Client: Which surface does my minibinder cover on its target, a DUF3828 domain-containing protein from Paraburkholderia?

The target: MRRLISTFVLALSALMFSHPGFGAESQNTAESQVSAFYTWFMKHDNDTTYPLREPAIEQYVAKDTIARLKDEYARSGPPGDVDYFLKVQDYDTQDWLTHIKTHHAIDLNGVTVVPVTFGSKDQVSVLVFMRKIGGQWRITKVDDTRDYK

The 94-residue starting binder: MLDKEEAFYKSMRLLLKVKKLGPSDKKGRAAFLRAWKIMYDLVRAEHNEDHIRFLENLYRLFKEKELTNEDIFEFKKMVRRKMRRHGLTFDDNQ

In silico complex, binder last:
């Protein structure tokens, strides 16, 4: 009885040290959540698969945003004929996976904007719009940084 | 016999035509089938099983008249990434 209780407590402590700190930081700030999203995104984006189709995207992107994107992709393809989340048609995955730079988040009355820069050479930047939904930061929109056309 | 570079560029130009016309348009469907044939012969020669299955699924959707603009985007993505691995790029405005 006492030995099982002690083992259980140690296991819980080890789990908290190895898991909650990493997960909590990823979900506690908009910046860390965006960084986690793009890391996950680029690892699951290959020649024949696309992260929008993966159920795990719901951990990062608001359900309403996902539903609207899937509908638009099916009817018209992604806006501007580029990846919606990266705003490019192709990218250097190896370079971008190790060069996701989140800038300081900007709070705009309940909407948070995280500027993100990808890559070490041919850099691309996007604006990631987020809201806290059910205690978790969720992406609701991504815009490019190109001039008005 | 198209060389690989010519096959890539022709396929991309055809897929741009499919995007412009739509996958249900008569000329769009013809352009799709031509791009599909070129790329299918290439991936078969490479024995790339994932790309073979991907293209066979697109052909099934084509026959069923179920192709969407998402399918065309994904096809272009596959071709563009194959081109990149061969040191080639494609500008959609060419």
């Amino acid at each position: 009885m006492r030995r099982l209780i002690s083992t259980f407590v140690l296991a819980l402590s080890a789990l908290m040290f190895s898991h909650p700190g990493f997960g909590a930081e990823s979900q506690n700030t908009a910046e860390s959540q965006v960084s986690a999203f793009y890391t996950w995104f680029m690892k699951h984006d290959n020649d024949t698969t696309y992260p929008l189709r993966e159920p795990a995207i719901e951990q990062y992107v608001a359900k309403d945003t996902i539903a609207r994107l899937k509908d638009e992709y099916a009817r018209s393809g992604p806006p501007g004929d580029v990846d919606y989340f990266l705003k490019v048609q192709d990218y250097d995955t190896q370079d971008w996976l190790t060069h996701i730079k989140t800038h300081h988040a900007i709070d705009l009355n309940g909407v948070t904007v995280v500027p993100v820069t990808f890559g070490s050479k041919d850099q691309v930047s996007v604006l990631v719009f987020m809201r806290k939904i059910g205690g978790q930061w969720r992406i609701t929109k991504v815009d490019d940084t190109r001039d008005y056309k | 016999m198209l060389d690989k570079e010519e096959a890539f560029y022709k396929s991309m130009r055809l897929l741009l035509k499919v995007k412009k016309l739509g996958p249900s348009d008569k000329k769009g469907r013809a352009a799709f089938l031509r791009a599909w044939k070129i790329m299918y012969d290439l991936v078969r020669a490479e024995h790339n099983e994932d790309h073979i299955r991907f293209l066979e699924n697109l052909y099934r959707l084509f026959k069923e008249k179920e192709l969407t603009n998402e399918d065309i985007f994904e096809f272009k993505k596959m071709v563009r990434r194959k081109m990149r691995r061969h040191g080639l790029t494609f500008d959609d405005n060419q």

Consultant: It covers several aspartate-rich loops and a neighboring patch formed by target Y50, R53 and Y73, mostly with its fourth helix. The structures and binding effects here, however plausible, are computed rather than measured.

Client: Is E74R, in the binder's helix 4, likely to strengthen binding?

Consultant: Yes, likely by a lot. The glutamate rests against target Y50, while the arginine hydrogen-bonds to the backbone of target T48. Binder R81 also gains a salt bridge to target D47. In this sequence, a positive charge may better suit the acidic loop nearby. This candidate becomes the parent sequence, the base for further mutations.

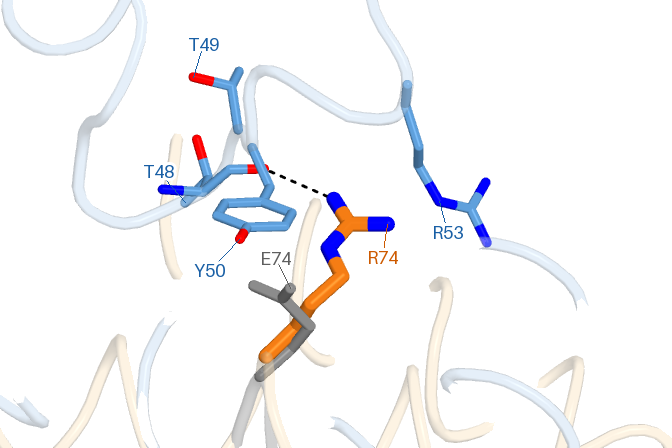
E74R near target T48, Y50 and R53, with the old side chain gray, the new one orange and target residues blue. Here and below, any dashes link polar atoms that lie close in one sampled model; the text counts only contacts that most of the models share.

Client: Relative to the parent sequence, would E70R with R81H be expected to raise or lower binding?

Consultant: Lower it sharply, most likely. In the parent's helix 4, E70 pairs with target R53, and R81 with target D45 and D47. The candidate cannot be placed reliably on the target, so spoiled charge pairing is only an inference.

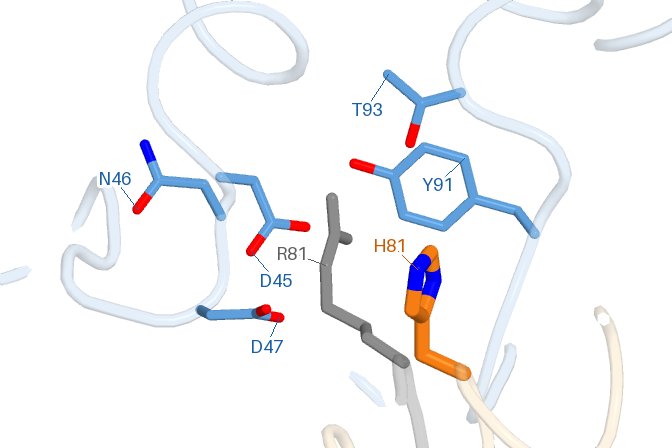
R81H with target D45, N46 and D47.

Client: What happens to predicted binding with F73Y and K76L?

Consultant: It likely goes down. Binder F73, in helix 4, nestles among target Y50, Y73, P78 and V82. Tyrosine keeps only P78 of these, adding a hydrogen bond to the target's D83 backbone. Leucine loses K76's salt bridge to target D81. Either loss could be responsible.

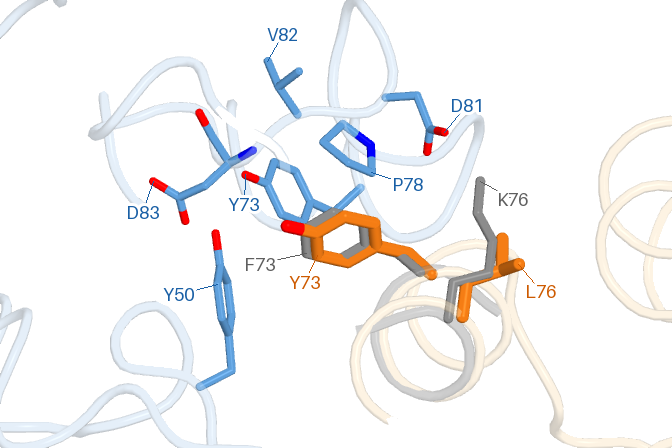
F73Y and K76L with target P78, D81 and D83.

Client: Is N69T with D71N likely to gain or lose affinity?

Consultant: Likely to lose a great deal. At the start of helix 4, threonine makes more hydrogen bonds than asparagine, reaching the target backbone from Y73 to G77. Binder position 71 has no stable contact either way. Binder K77 loses its bonds to the backbone of target N46 and T49, which may matter, but the local contacts don't explain the drop.

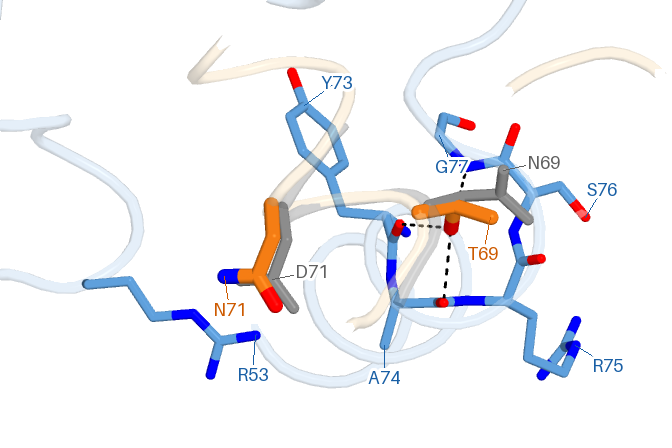
N69T and D71N with target R53 and Y73 through G77.

Client: Does D71E with F73L damage predicted binding?

Consultant: It does; predicted binding suffers badly, and no dependable bound structure emerges. Binder D71 has no lasting contact to lose, so I suspect that leucine cannot fill the space of the F73 ring, though the two effects aren't separated.

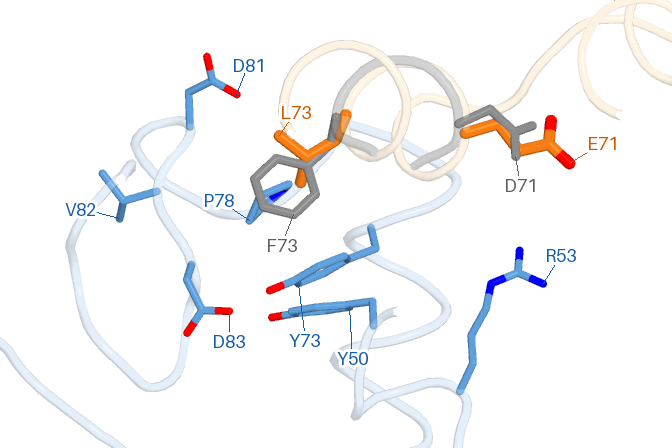
F73L and D71E laid onto the parent's pose, with target Y50, R53, Y73 and P78.

Client: Is K76A with R81M likely to strengthen binding?

Consultant: No, it probably weakens it greatly. Alanine gives up the salt bridge to target D81. Methionine still lies against target N46 and D47, but lacks arginine's salt bridges to D45 and D47. These acidic loops seem to need charge as well as contact.

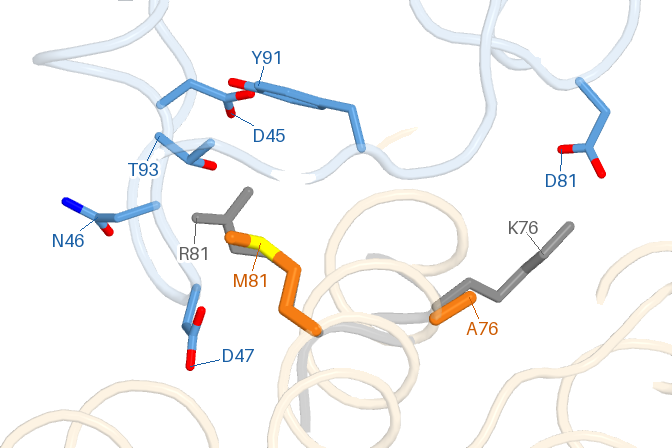
R81M and K76A with target D45, D47 and D81.

Client: Would E70R with F90P be expected to raise or lower binding?

Consultant: Lower it steeply, most likely, with no trustworthy placement on the target. Binder F90, in a loop, only grazes target Q89 in the parent. Arginine at binder position 70 plausibly repels target R53, although proline could also distort the loop.

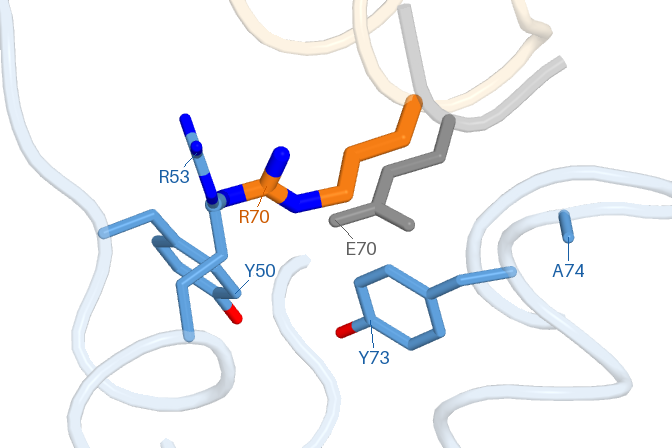
E70R with target Y50, R53 and Y73.

Client: What happens with F73M alone?

Consultant: Binding likely falls a long way. Methionine still reaches target Y50, Y73 and P78, but no longer V82. This isolates binder position 73, and suggests that a flexible chain is a poor substitute for a flat, rigid ring there.

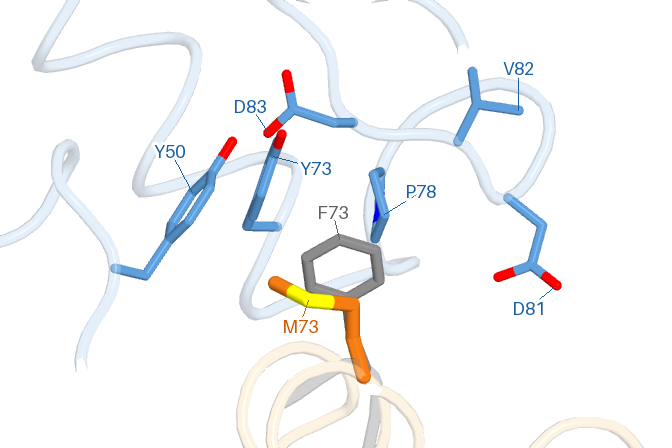
F73M with target Y50, Y73, P78 and V82.

Client: Is F54I likely to gain or lose affinity?

Consultant: Likely neither; affinity probably holds. The helix 3 phenylalanine leans on target T48, whereas isoleucine just brushes target D47. Binder D50 takes up contact with T48, while binder R74 and K77 lose hydrogen bonds to that loop's backbone. This ring appears dispensable, but the parent sequence stays.

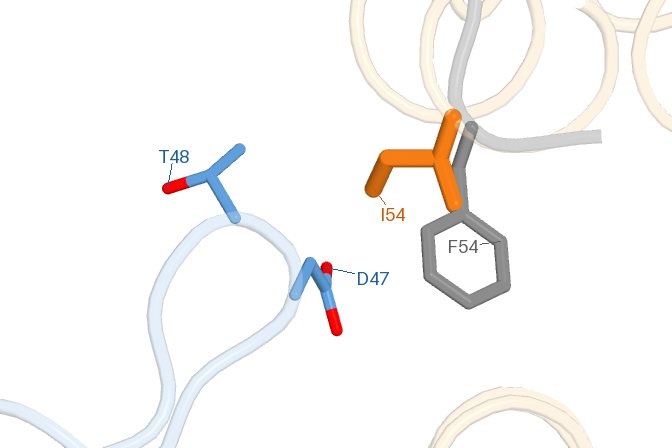
F54I with target D47 and T48.

Client: Does R81S with R84Y damage modelled binding?

Consultant: It does, severely, in the prediction. Serine hydrogen-bonds to target D47 but forfeits both of R81's salt bridges. One helical turn on, R84 pairs with target D90 and lies against Y91 and D92, where tyrosine finds no stable partner. Losing two long, positive side chains probably loosens this end of helix 4.

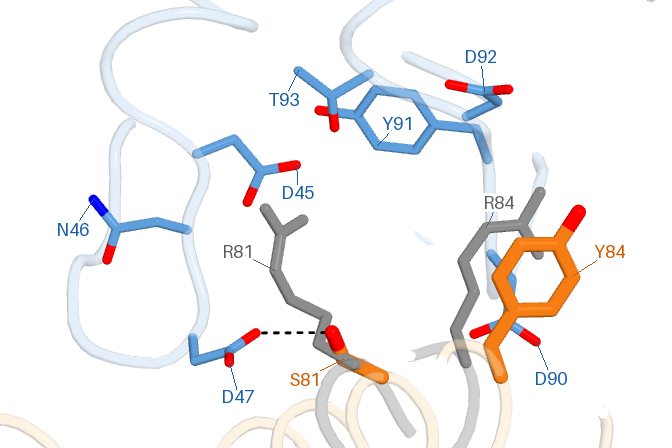
R81S and R84Y with target D45, D47, D90 and D92.

Client: Is E70Q likely to strengthen binding?

Consultant: No, it probably weakens it substantially. Glutamine stays against target Y73 but loses the backbone hydrogen bond to it, and the salt bridge to target R53 becomes a hydrogen bond. Binder D71 pairs with R53 instead, apparently without compensating. A similar shape seems insufficient here.

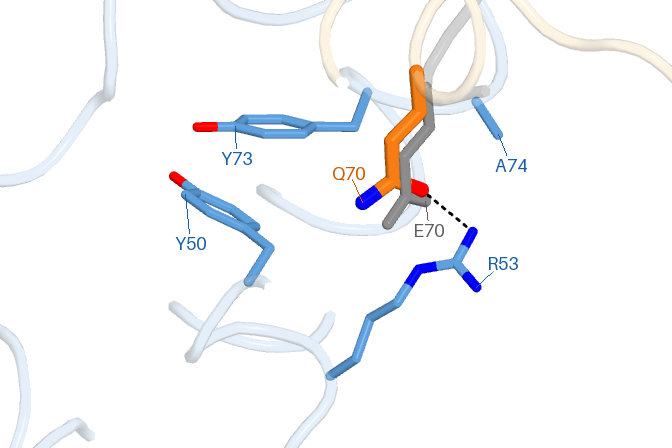
E70Q with target R53 and Y73.

Client: Would R80K with R84G be expected to raise or lower binding?

Consultant: Lower it considerably, most likely. Lysine preserves R80's contacts with target Q89, but glycine hardly reaches target D90, and binder R81 loses its bridge to target D47. Glycine is the likelier cause, since it removes a salt bridge and tends to destabilize helices.

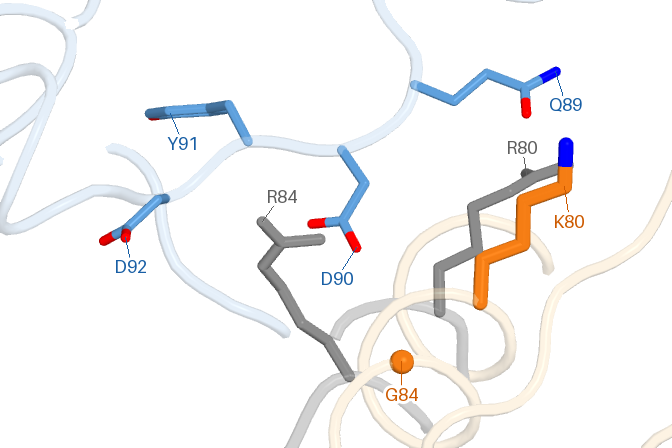
R80K and R84G with target Q89 through D92.

Client: What happens with L16F and F73M together?

Consultant: Binding likely drops sharply, and the bound arrangement is uncertain. Binder L16, in helix 1, has no persistent target contact in the parent. F73M is already unfavorable alone, and L16F evidently doesn't rescue it.

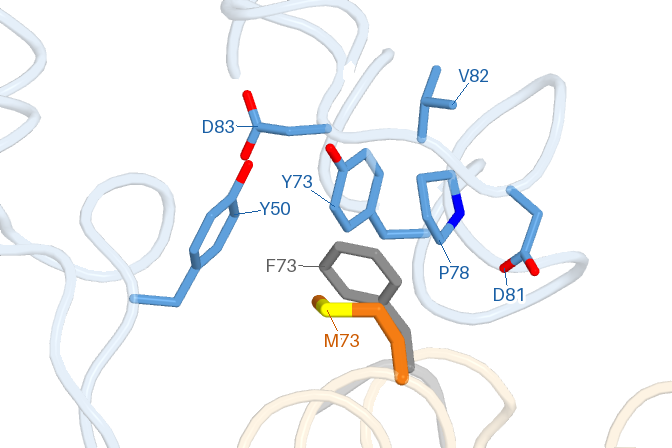
F73M with target Y50, Y73 and P78.

Client: Is N69Q with E70F likely to gain or lose affinity?

Consultant: Likely to gain. Glutamine keeps most of asparagine's contacts with target A74, R75 and S76. Phenylalanine gives up the salt bridge but spreads across target Y50, L52, R53 and Y73, retaining the backbone bond to Y73. Broader packing may outweigh the lost charge, though neither mutation is isolated. Binder R74 now leaves target T48 and sits against the like-charged target R53. Both mutations enter the parent sequence.

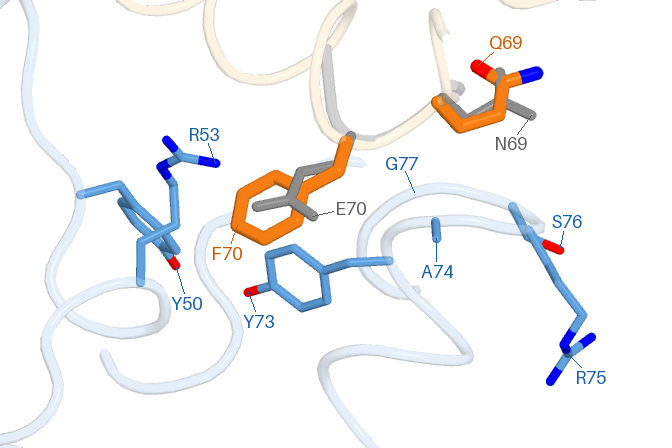
E70F and N69Q with target Y50, R53, Y73 and R75.

Client: Does F70N with M78A damage predicted binding?

Consultant: It does; modelled binding suffers heavily. Asparagine hydrogen-bonds to target Y50 but loses L52 and R53, and binder F73 slips off target Y50 and Y73. Further along helix 4, alanine retains little of M78's contact with target D47. Both mutations remove nonpolar surface, a plausible reason for the loss.

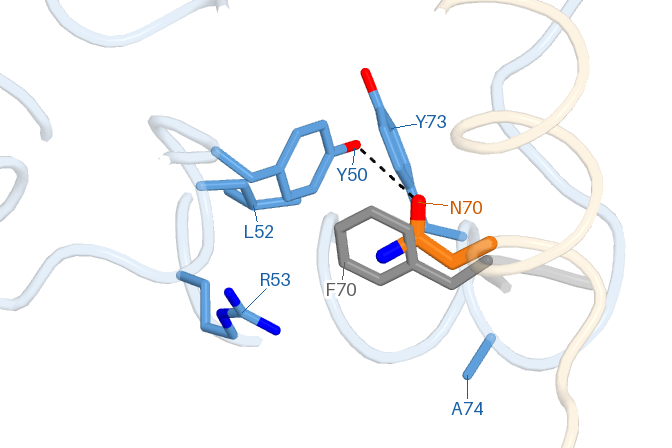
F70N with target Y50, L52, R53 and Y73.

Client: Is G22S with A45E likely to strengthen binding?

Consultant: No, it probably weakens it a lot. Neither binder position, 22 in a loop or 45 in helix 2, holds a target contact before or after. Binder K77 loses its bonds to the backbone of target N46 and T49, hinting at an indirect shift, but the cause is unclear.

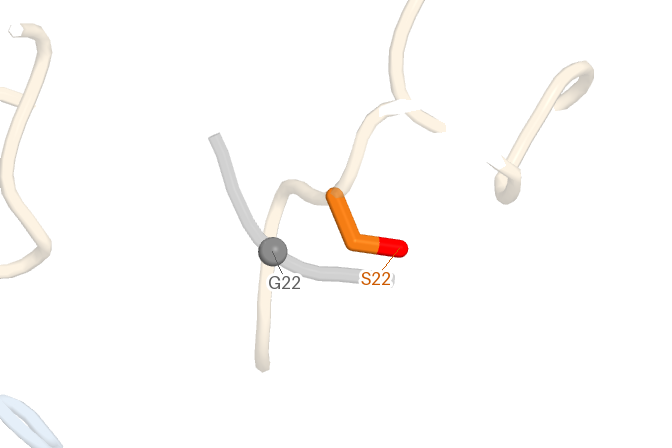
G22S, with no target residue close enough to be drawn.

Client: Would Q69F with R74E be expected to raise or lower binding?

Consultant: Raise it, most likely. Phenylalanine keeps glutamine's contacts and adds packing against target A74. The restored glutamate touches target Y50 and replaces the like-charge encounter with target R53 by a salt bridge, and binder D71 pairs with R53 too. With binder E70 gone, R53 may need a new acidic partner, which would explain why arginine is favored at 74 in the earlier setting. Each mutation's share is unknown, and both are kept.

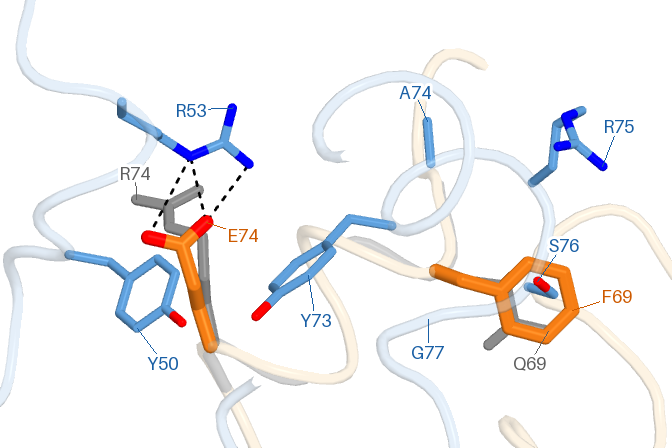
Q69F and R74E with target Y50, R53, A74 and R75.

Client: Which design is best overall?

Consultant: That last candidate, predicted to bind far better than the start. Its net mutations are just N69F and E70F.

Its sequence: MLDKEEAFYKSMRLLLKVKKLGPSDKKGRAAFLRAWKIMYDLVRAEHNEDHIRFLENLYRLFKEKELTFFDIFEFKKMVRRKMRRHGLTFDDNQ

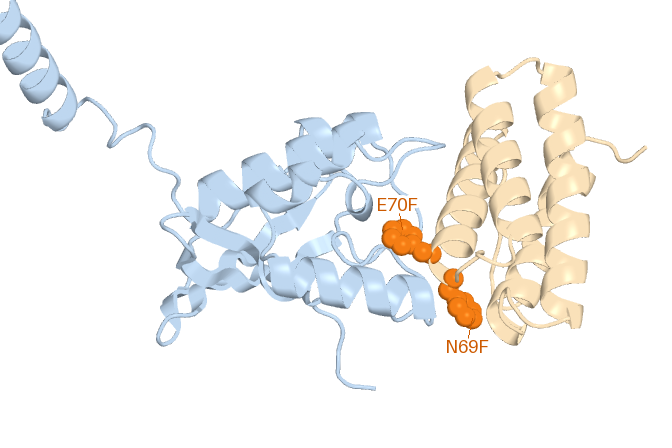
The final complex, with the target pale blue, the binder pale orange and side chains that differ from the start as orange spheres.

Client: What does this target want from a binder?

Consultant: The predictions favor a helix 4 that is aromatic at its start and positive further along. Binder F69 lies over target A74 to S76, F70 covers target Y50, L52, R53 and Y73, and F73 meets both tyrosines and P78. Alongside F70, they favor a design with glutamate at 74 facing target R53.

They also favor keeping long, basic side chains opposite the aspartates: binder K76 at target D81, binder K77 and R81 at the target's D45 loop, and binder R84 at target D90. That evidence comes from contacts and paired mutations, so individual contributions are uncertain.

They argue against replacing binder F73, putting a neutral amide or arginine at 70, or stripping the positive charges from helix 4. Binder position 54 tolerates isoleucine, but positions away from the interface cannot be assumed safe to change.